Designing a minibinder against a YopX domain protein

The target was a YopX protein domain-containing protein.

Target sequence: MNLQIGNKKVTPGQWIVCEMEDGPQITQVEKVIKDTINNKVELWGHWQSKGSIKGDWGCNHIEKCRFATAVEIDDEGWREVFRRKGRIPGQFKTGDWVSDDVYALTVMHQTGNIVTVGIINSNQTYEVAAENLEPLFFKEDMAG

Starting binder sequence: MVRKVTEEERRRLYAEFRRRLPPDFELTREDFEILVEIYELLREIFEFTEDGEVTEETLARTAVLVFEQMKAGGDPEKGLEGLRGMVEFYRAQR

The two are predicted to dock like this:
Amino acid sequence: MNLQIGNKKVTPGQWIVCEMEDGPQITQVEKVIKDTINNKVELWGHWQSKGSIKGDWGCNHIEKCRFATAVEIDDEGWREVFRRKGRIPGQFKTGDWVSDDVYALTVMHQTGNIVTVGIINSNQTYEVAAENLEPLFFKEDMAG
Amino acid sequence: MVRKVTEEERRRLYAEFRRRLPPDFELTREDFEILVEIYELLREIFEFTEDGEVTEETLARTAVLVFEQMKAGGDPEKGLEGLRGMVEFYRAQR
Repeated sequence: MNLQIGNKKVTPGQWIVCEMEDGPQITQVEKVIKDTINNKVELWGHWQSKGSIKGDWGCNHIEKCRFATAVEIDDEGWREVFRRKGRIPGQFKTGDWVSDDVYALTVMHQTGNIVTVGIINSNQTYEVAAENLEPLFFKEDMAG
Repeated sequence: MVRKVTEEERRRLYAEFRRRLPPDFELTREDFEILVEIYELLREIFEFTEDGEVTEETLARTAVLVFEQMKAGGDPEKGLEGLRGMVEFYRAQR
């Protein structure tokens, strides 16, 4: 049985993507199990889809998987920031502080994927796609 | 009254600010003191907890963003006045 994807062995702690019919799933592998009865290698972890709020414990077979790219790992990290607050990834609230890597901004409102933001200490506002915003502080983190 | 950072915090903040500023940016003492004040004001606005997203790292990152915004605007002291006003606004609502 082959424990490799390409020329690299899969070990616990690695980020793996499985291409599913309804979209990719990603996990940080927790266990690698050899099913010697069916000659399969199972990659166990908490598998996440793009829109999931929490991962499901389960497995995918190694032959359907590949190593995650750096971008995919970063995108999952971005989603996880929201999940730790009990939010759907990409869902902001009025009063959140965010950044587009240029400004520190506050969220004024969101319609679908489009977020209206204001520049801190300014009257200037503009629209940014949710995926282009990094959360700095969620409204829940405000003192008082 | 804004709570001041300790000497130990100042040493950590210097490293955090340096990491996030351009490598060739000359971080003067005057600029460092502005960054520290921004950090202190942000801390007053946001809850600082050991298990939350409001951390020293996040506050320092935001302070650098705000600092660069103020420098681009050409008048950092007016930016600081704005932040001080924001702190007073939040205090009045407690």

All structures and binding effects described here, however plausible, were computed rather than measured.

According to the structural model, the first step, Met86Thr in the binder's fourth helix, decreased binding. Met86 had rested against the target's Trp97, and with threonine there the binder could not be placed reliably. The shorter, more polar side chain probably covered the tryptophan ring less well. The starting design remained the current lead.

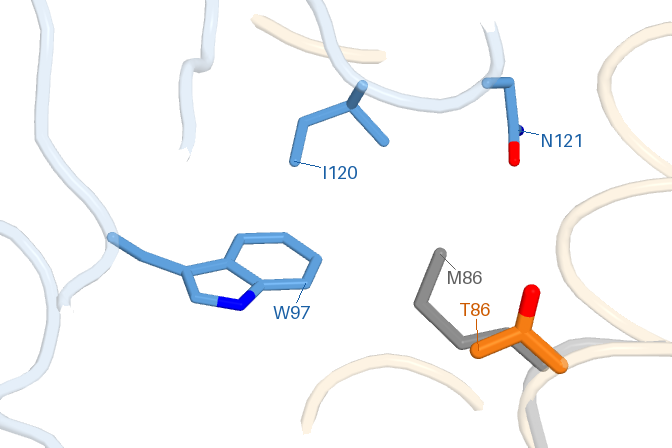
Met86Thr laid onto the earlier design's pose, with the old side chain in gray, the new one in orange, and target residues Trp97, Ile120 and Asn121 in blue. In every panel, a dashed line is a polar contact in that particular model; the description keeps to bonds found in a majority of the models.

A variant with Leu42Lys, in the binder's second helix, was predicted to associate less readily than the current lead. Leu42 had also lain against the target's Trp97, and the variant had no dependable binding position. Burying a charge in place of a hydrocarbon side chain was likely costly, and the leucine stayed.

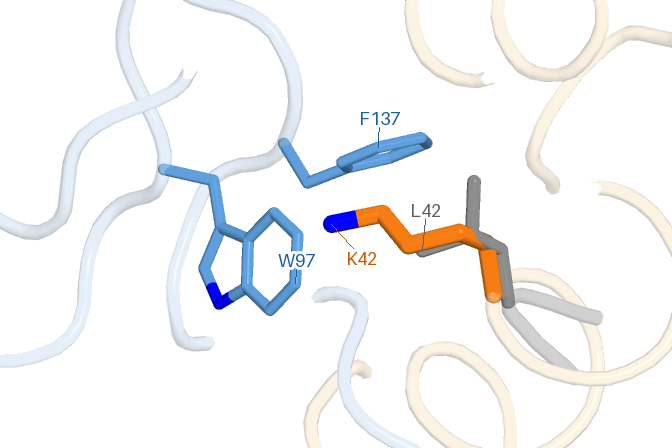
Leu42Lys laid onto the earlier pose, near target Trp97 and Phe137.

The model suggested that Arg61Met and Gln69Glu together left affinity lower than before. In the binder's third helix, Arg61 had leaned on the target's Leu136, while Gln69 had touched target Tyr103 and hydrogen-bonded to the backbone of target Ala104. No clear complex emerged. Glutamate cannot donate a hydrogen bond as glutamine does, but either substitution could have been responsible, and both were dropped.

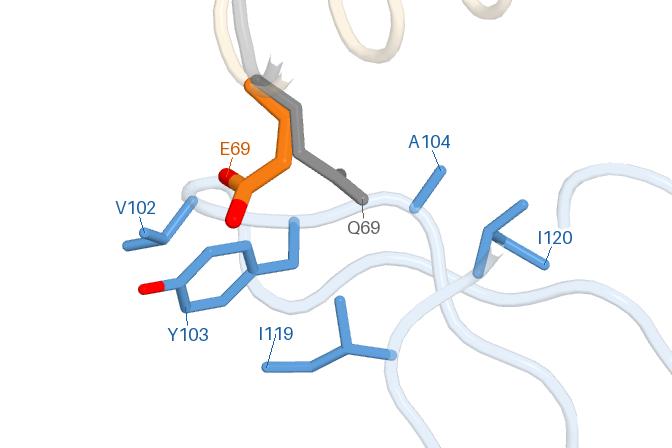
Gln69Glu laid onto the earlier pose, near target Tyr103, Ala104 and Ile120.

What Leu65Thr did, basically, was reduce predicted binding. The binder's Leu65 had met the target's Leu136, a pairing of two oily side chains, and the variant's placement was uncertain. Threonine probably offered too little reach and nonpolar surface, and it was not kept.

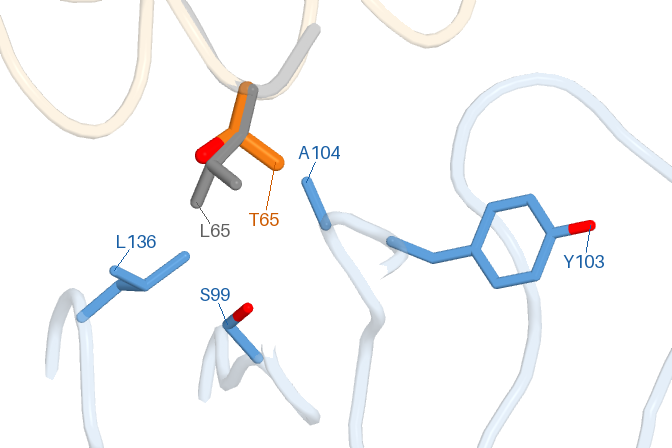
Leu65Thr laid onto the earlier pose, near target Ala104 and Leu136.

For Leu65Ser, the computed direction of binding was downward too. Serine is smaller and more polar still, and again no trustworthy arrangement was found. Both results suggested that the patch around the target's Leu136 needed a sizeable hydrophobic partner, so the binder retained Leu65.

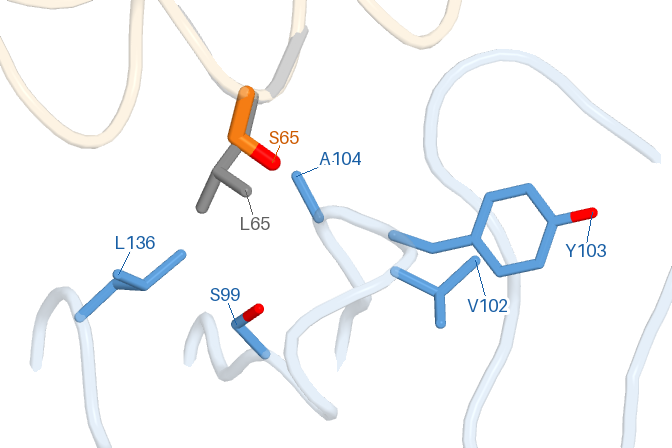
Leu65Ser laid onto the earlier pose, near target Ser99, Ala104 and Leu136.

When Ala15Glu, Thr58Glu and Gln69Trp were introduced into the current lead, predicted binding declined. The binder's Ala15 had made no lasting contact, but Thr58 had sat against target Leu136 and Phe137, and Gln69 against target Tyr103. A charge beside hydrophobic residues or the bulk of tryptophan could have hurt, though without a reliable complex the cause stayed open. None was carried forward.

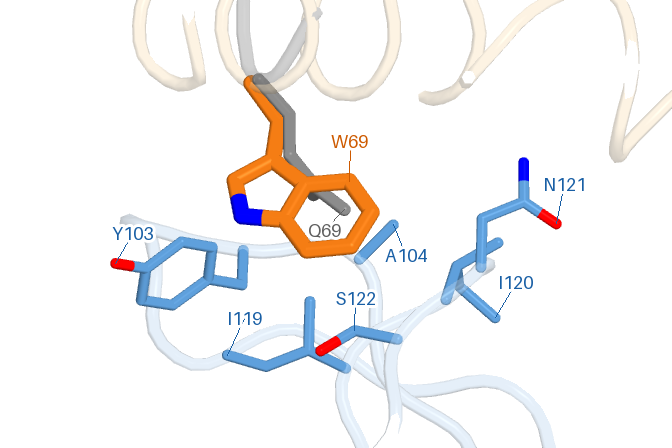
Gln69Trp laid onto the earlier pose, near target Tyr103, Ala104 and Ile120.

According to the model, Ile45Thr with Leu83Arg left binding about the same. Binder position 45 kept its hydrogen bond to the target's Ala143, which joined two backbones and so needed no particular side chain. Leu83 had only grazed target Asn121, and arginine found no regular partner. Elsewhere, the binder's Glu53 gained contact with target Arg84, while its Gly79 lost a hydrogen bond to target Asn121. The pair was not adopted.

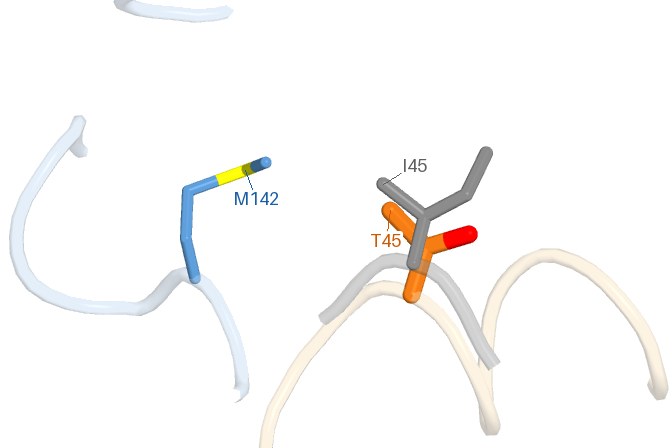
Ile45Thr beside target Met142.

The Thr58Met variant was predicted to associate more readily than the current lead. Threonine had touched the target's Leu136 and Phe137, whereas methionine touched only Phe137. New contacts appeared elsewhere, however: binder Ile45 with target Trp97, binder Phe46 with target Asp141, and binder Glu47 with target Ala143. The binder's Glu53 stopped packing against target Lys85. A flexible, nonpolar side chain may have suited the phenylalanine ring and let the interface settle. This variant became the current lead.

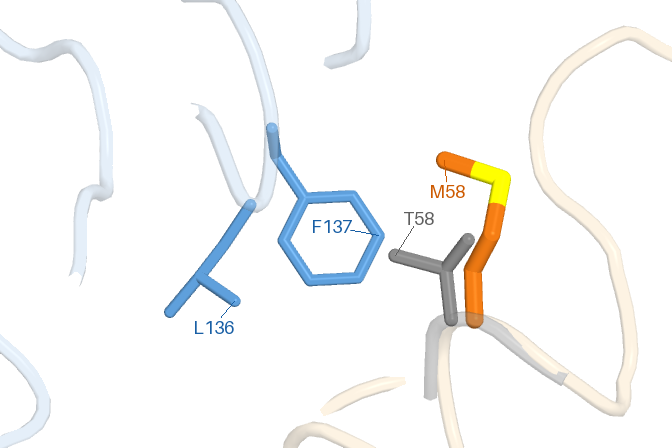
Thr58Met beside target Leu136 and Phe137.

The model suggested that Met58Trp, Thr62Tyr and Val66Tyr left affinity far lower than before. Along the binder's third helix, Met58 had contacted target Phe137, Thr62 had contacted target Trp97 and Phe137, and Val66 had just brushed target Ala104. The variant had no convincing fit. Three large rings on one helical face probably overcrowded it, though their separate effects were unknown. All were discarded.

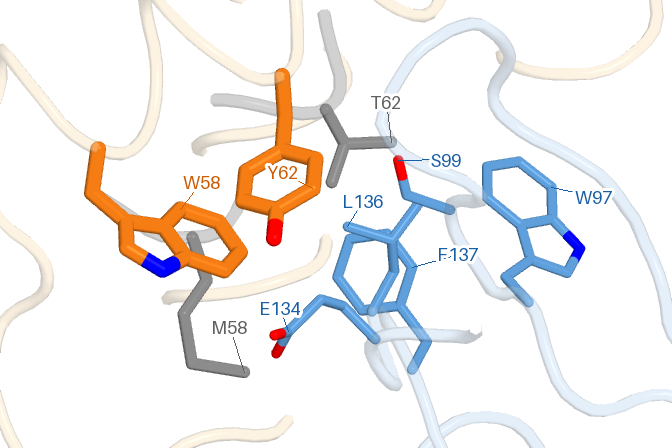
Thr62Tyr and Met58Trp near target Trp97, Leu136 and Phe137.

What Glu53Asp did was boost predicted binding. In the current lead, this binder loop residue formed a salt bridge with the target's Lys85 while lying near the like-charged target Asp141. Aspartate preserved both relationships and also packed against the lysine. Being one carbon shorter, it may have made a snugger charge pair. The substitution was kept.

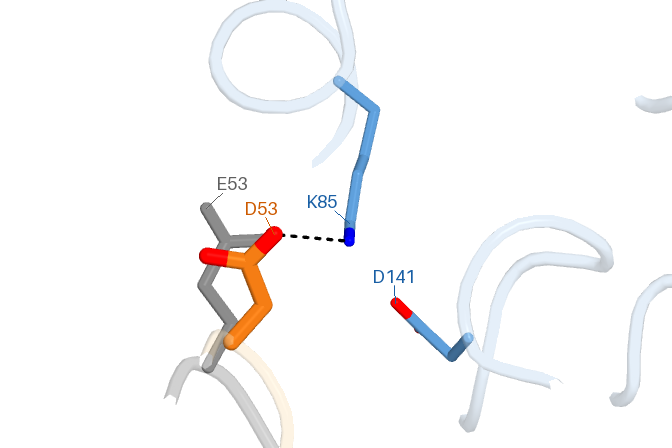
Glu53Asp with target Lys85 and Asp141.

For Asp51Asn together with Met86Leu, computed binding moved upward. Binder position 51 had no persistent target contact before or after. Met86 had by now been touching target Trp97 and Ile120, and leucine kept only Trp97, so the contacts did not explain the gain. Leucine's lower flexibility or the removal of a negative charge might have helped. Both substitutions entered the current lead.

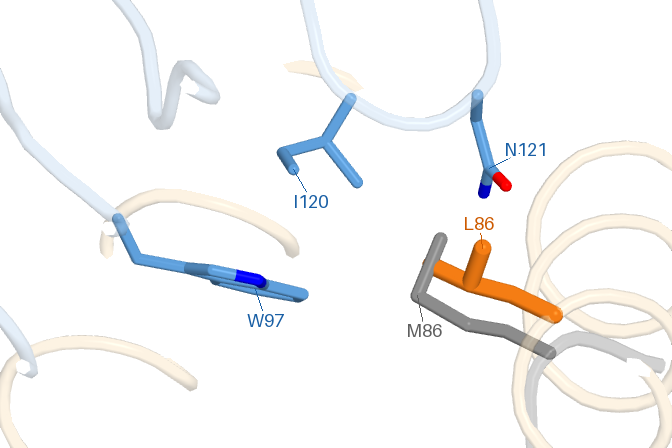
Met86Leu near target Trp97, Ile120 and Asn121.

When Phe46Ile and Leu65Val were introduced, predicted binding declined sharply. The binder's Phe46 had reached from a loop to target Trp97, Phe137, Asp141 and Met142, while Leu65 had met target Leu136. The variant could not be positioned with any certainty. Both replacements were hydrophobic but smaller and branched close to the backbone, which suggested that size and shape mattered at one or both sites. Neither was kept.

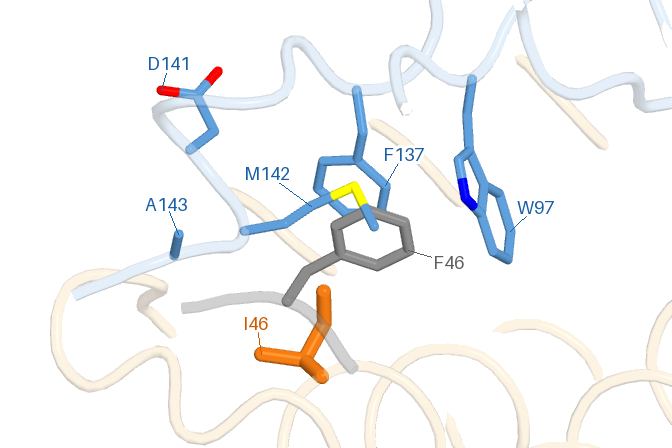
Phe46Ile among target Trp97, Phe137, Asp141 and Met142.

According to the structural model, Leu86Ala greatly decreased binding. Leucine had pressed against the target's Trp97, and with only a methyl group in its place no reliable complex formed. Like threonine earlier, alanine was probably too short to cover the ring. The binder kept Leu86.

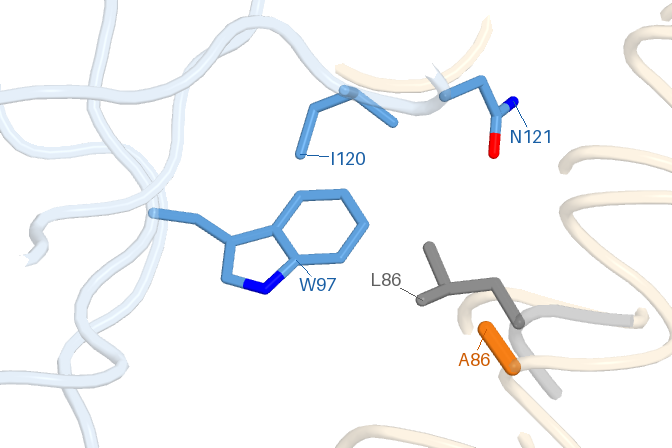
Leu86Ala near target Trp97, Ile120 and Asn121.

With Arg94Lys at its C-terminus, the binder was expected to associate less readily than the current lead. Arginine had lain against the target's Ala143 and hydrogen-bonded to its backbone, whereas lysine merely skimmed target Gly144. Since the charge was unchanged, arginine's longer reach and broad hydrogen-bonding tip seemed to be what counted. It stayed.

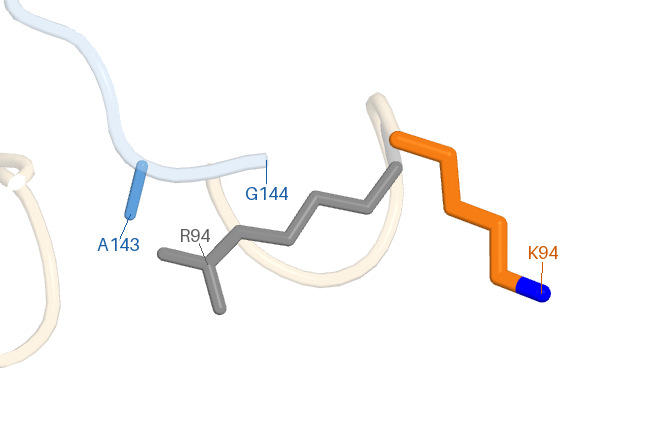
Arg94Lys beside target Ala143 and Gly144.

The model suggested that Tyr90Arg left affinity much lower than before. Tyr90, in the binder's fourth helix, had hydrogen-bonded to target Trp97 and nestled against both that residue and target Met142. Arginine held on to Met142 and bonded to the backbone of target Ala143, but lost the tryptophan entirely. The new bond apparently could not compensate, and the substitution was dropped.

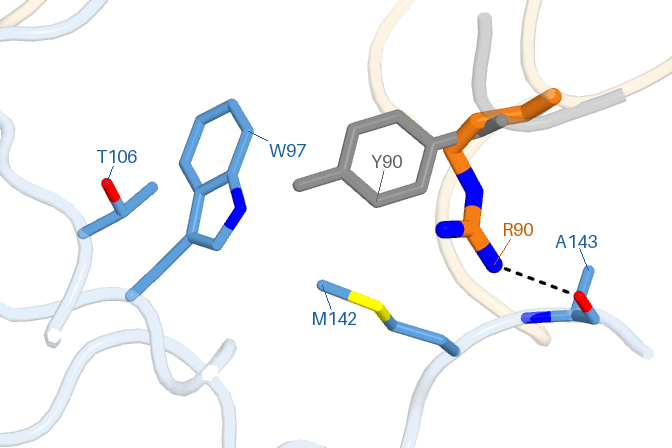
Tyr90Arg near target Trp97, Met142 and Ala143.

What Ile45Phe, Asp53Lys and Leu65Phe did together was cut predicted binding severely. The binder's Ile45 had contacted target Trp97 and Ala143, Asp53 had paired with target Lys85, and Leu65 had touched target Leu136. No credible placement remained. The charge reversal could have repelled Lys85, and either new ring could have crowded the interface, but this step did not separate those effects. The current lead stood.

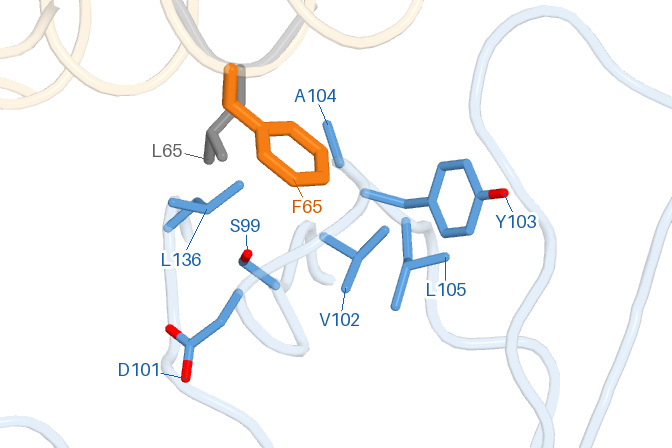
Leu65Phe laid onto the earlier pose, near target Tyr103, Ala104 and Leu136.

With Leu42Ile, Glu44Asp and Gly73Glu, the direction of computed binding was upward. Locally, little changed: binder position 42 still met target Trp97, position 44 still only brushed target Ala143, and position 73 had no regular contact. The binder's Met58 gained contact with target Leu136, while its Glu47 lost packing, and its Arg94 a hydrogen bond, with target Ala143. These shifts gave no clear explanation, and all three substitutions were carried forward as a group.

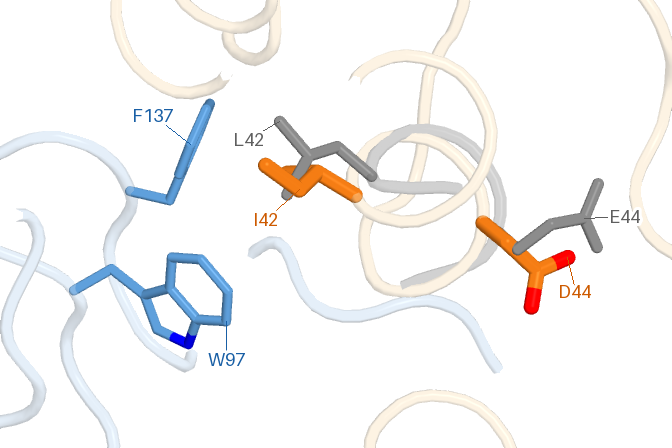
Leu42Ile and Glu44Asp with target Trp97 and Phe137.

When Tyr90Glu was introduced into the current lead, predicted binding declined. Glutamate still touched the target's Met142 but gave up both the packing and the hydrogen bond with target Trp97. Elsewhere, binder Ile42 gained contact with target Phe137, and binder Arg61 lost target Leu136. Side chains of either charge had now fared worse here, which pointed to the value of tyrosine's ring and hydroxyl beside the tryptophan. Tyr90 was retained.

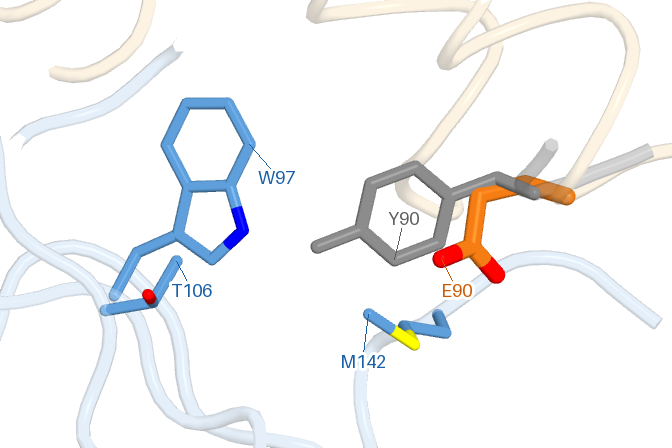
Tyr90Glu near target Trp97, Thr106 and Met142.

The best design overall carried Leu42Ile, Glu44Asp, Asp51Asn, Glu53Asp, Thr58Met, Gly73Glu and Met86Leu. It was predicted to bind far better than the starting design, with a confidently modelled interface.

Final binder sequence: MVRKVTEEERRRLYAEFRRRLPPDFELTREDFEILVEIYELIRDIFEFTENGDVTEEMLARTAVLVFEQMKAEGDPEKGLEGLRGLVEFYRAQR

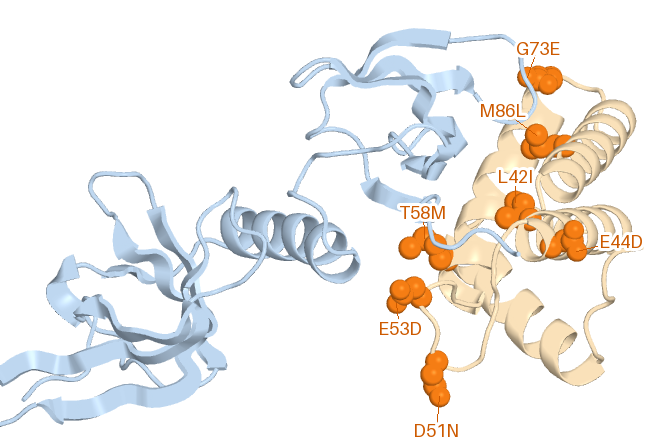
The whole final complex, with the target in pale blue, the binder in pale orange, and side chains that differ from the start as orange spheres.

The predictions favored a binder that covered the target's Trp97, Leu136, Phe137 and Met142 with well-fitted, mostly nonpolar side chains. Around the tryptophan, that meant isoleucine or leucine at binder position 42, leucine or methionine at 86, and tyrosine at 90, along with Phe46, which was never changed alone. On the binder's third helix, they favored methionine at 58 and leucine at 65, with the compact Thr62 left between them.

At the edges, the predictions favored aspartate at binder position 53, facing target Lys85, and arginine at 94, beside target Ala143. The best design also preserved backbone hydrogen bonds from binder Ile45 and Glu47 to target Ala143 and Asp141, respectively. The changes to avoid were small side chains at binder positions 65 and 86, lysine at 42 or 94, and a charge at 90. Adding large aromatic rings to the third helix, replacing Gln69 and reversing the charge at 53 also looked unfavorable, although those were seen only alongside other substitutions.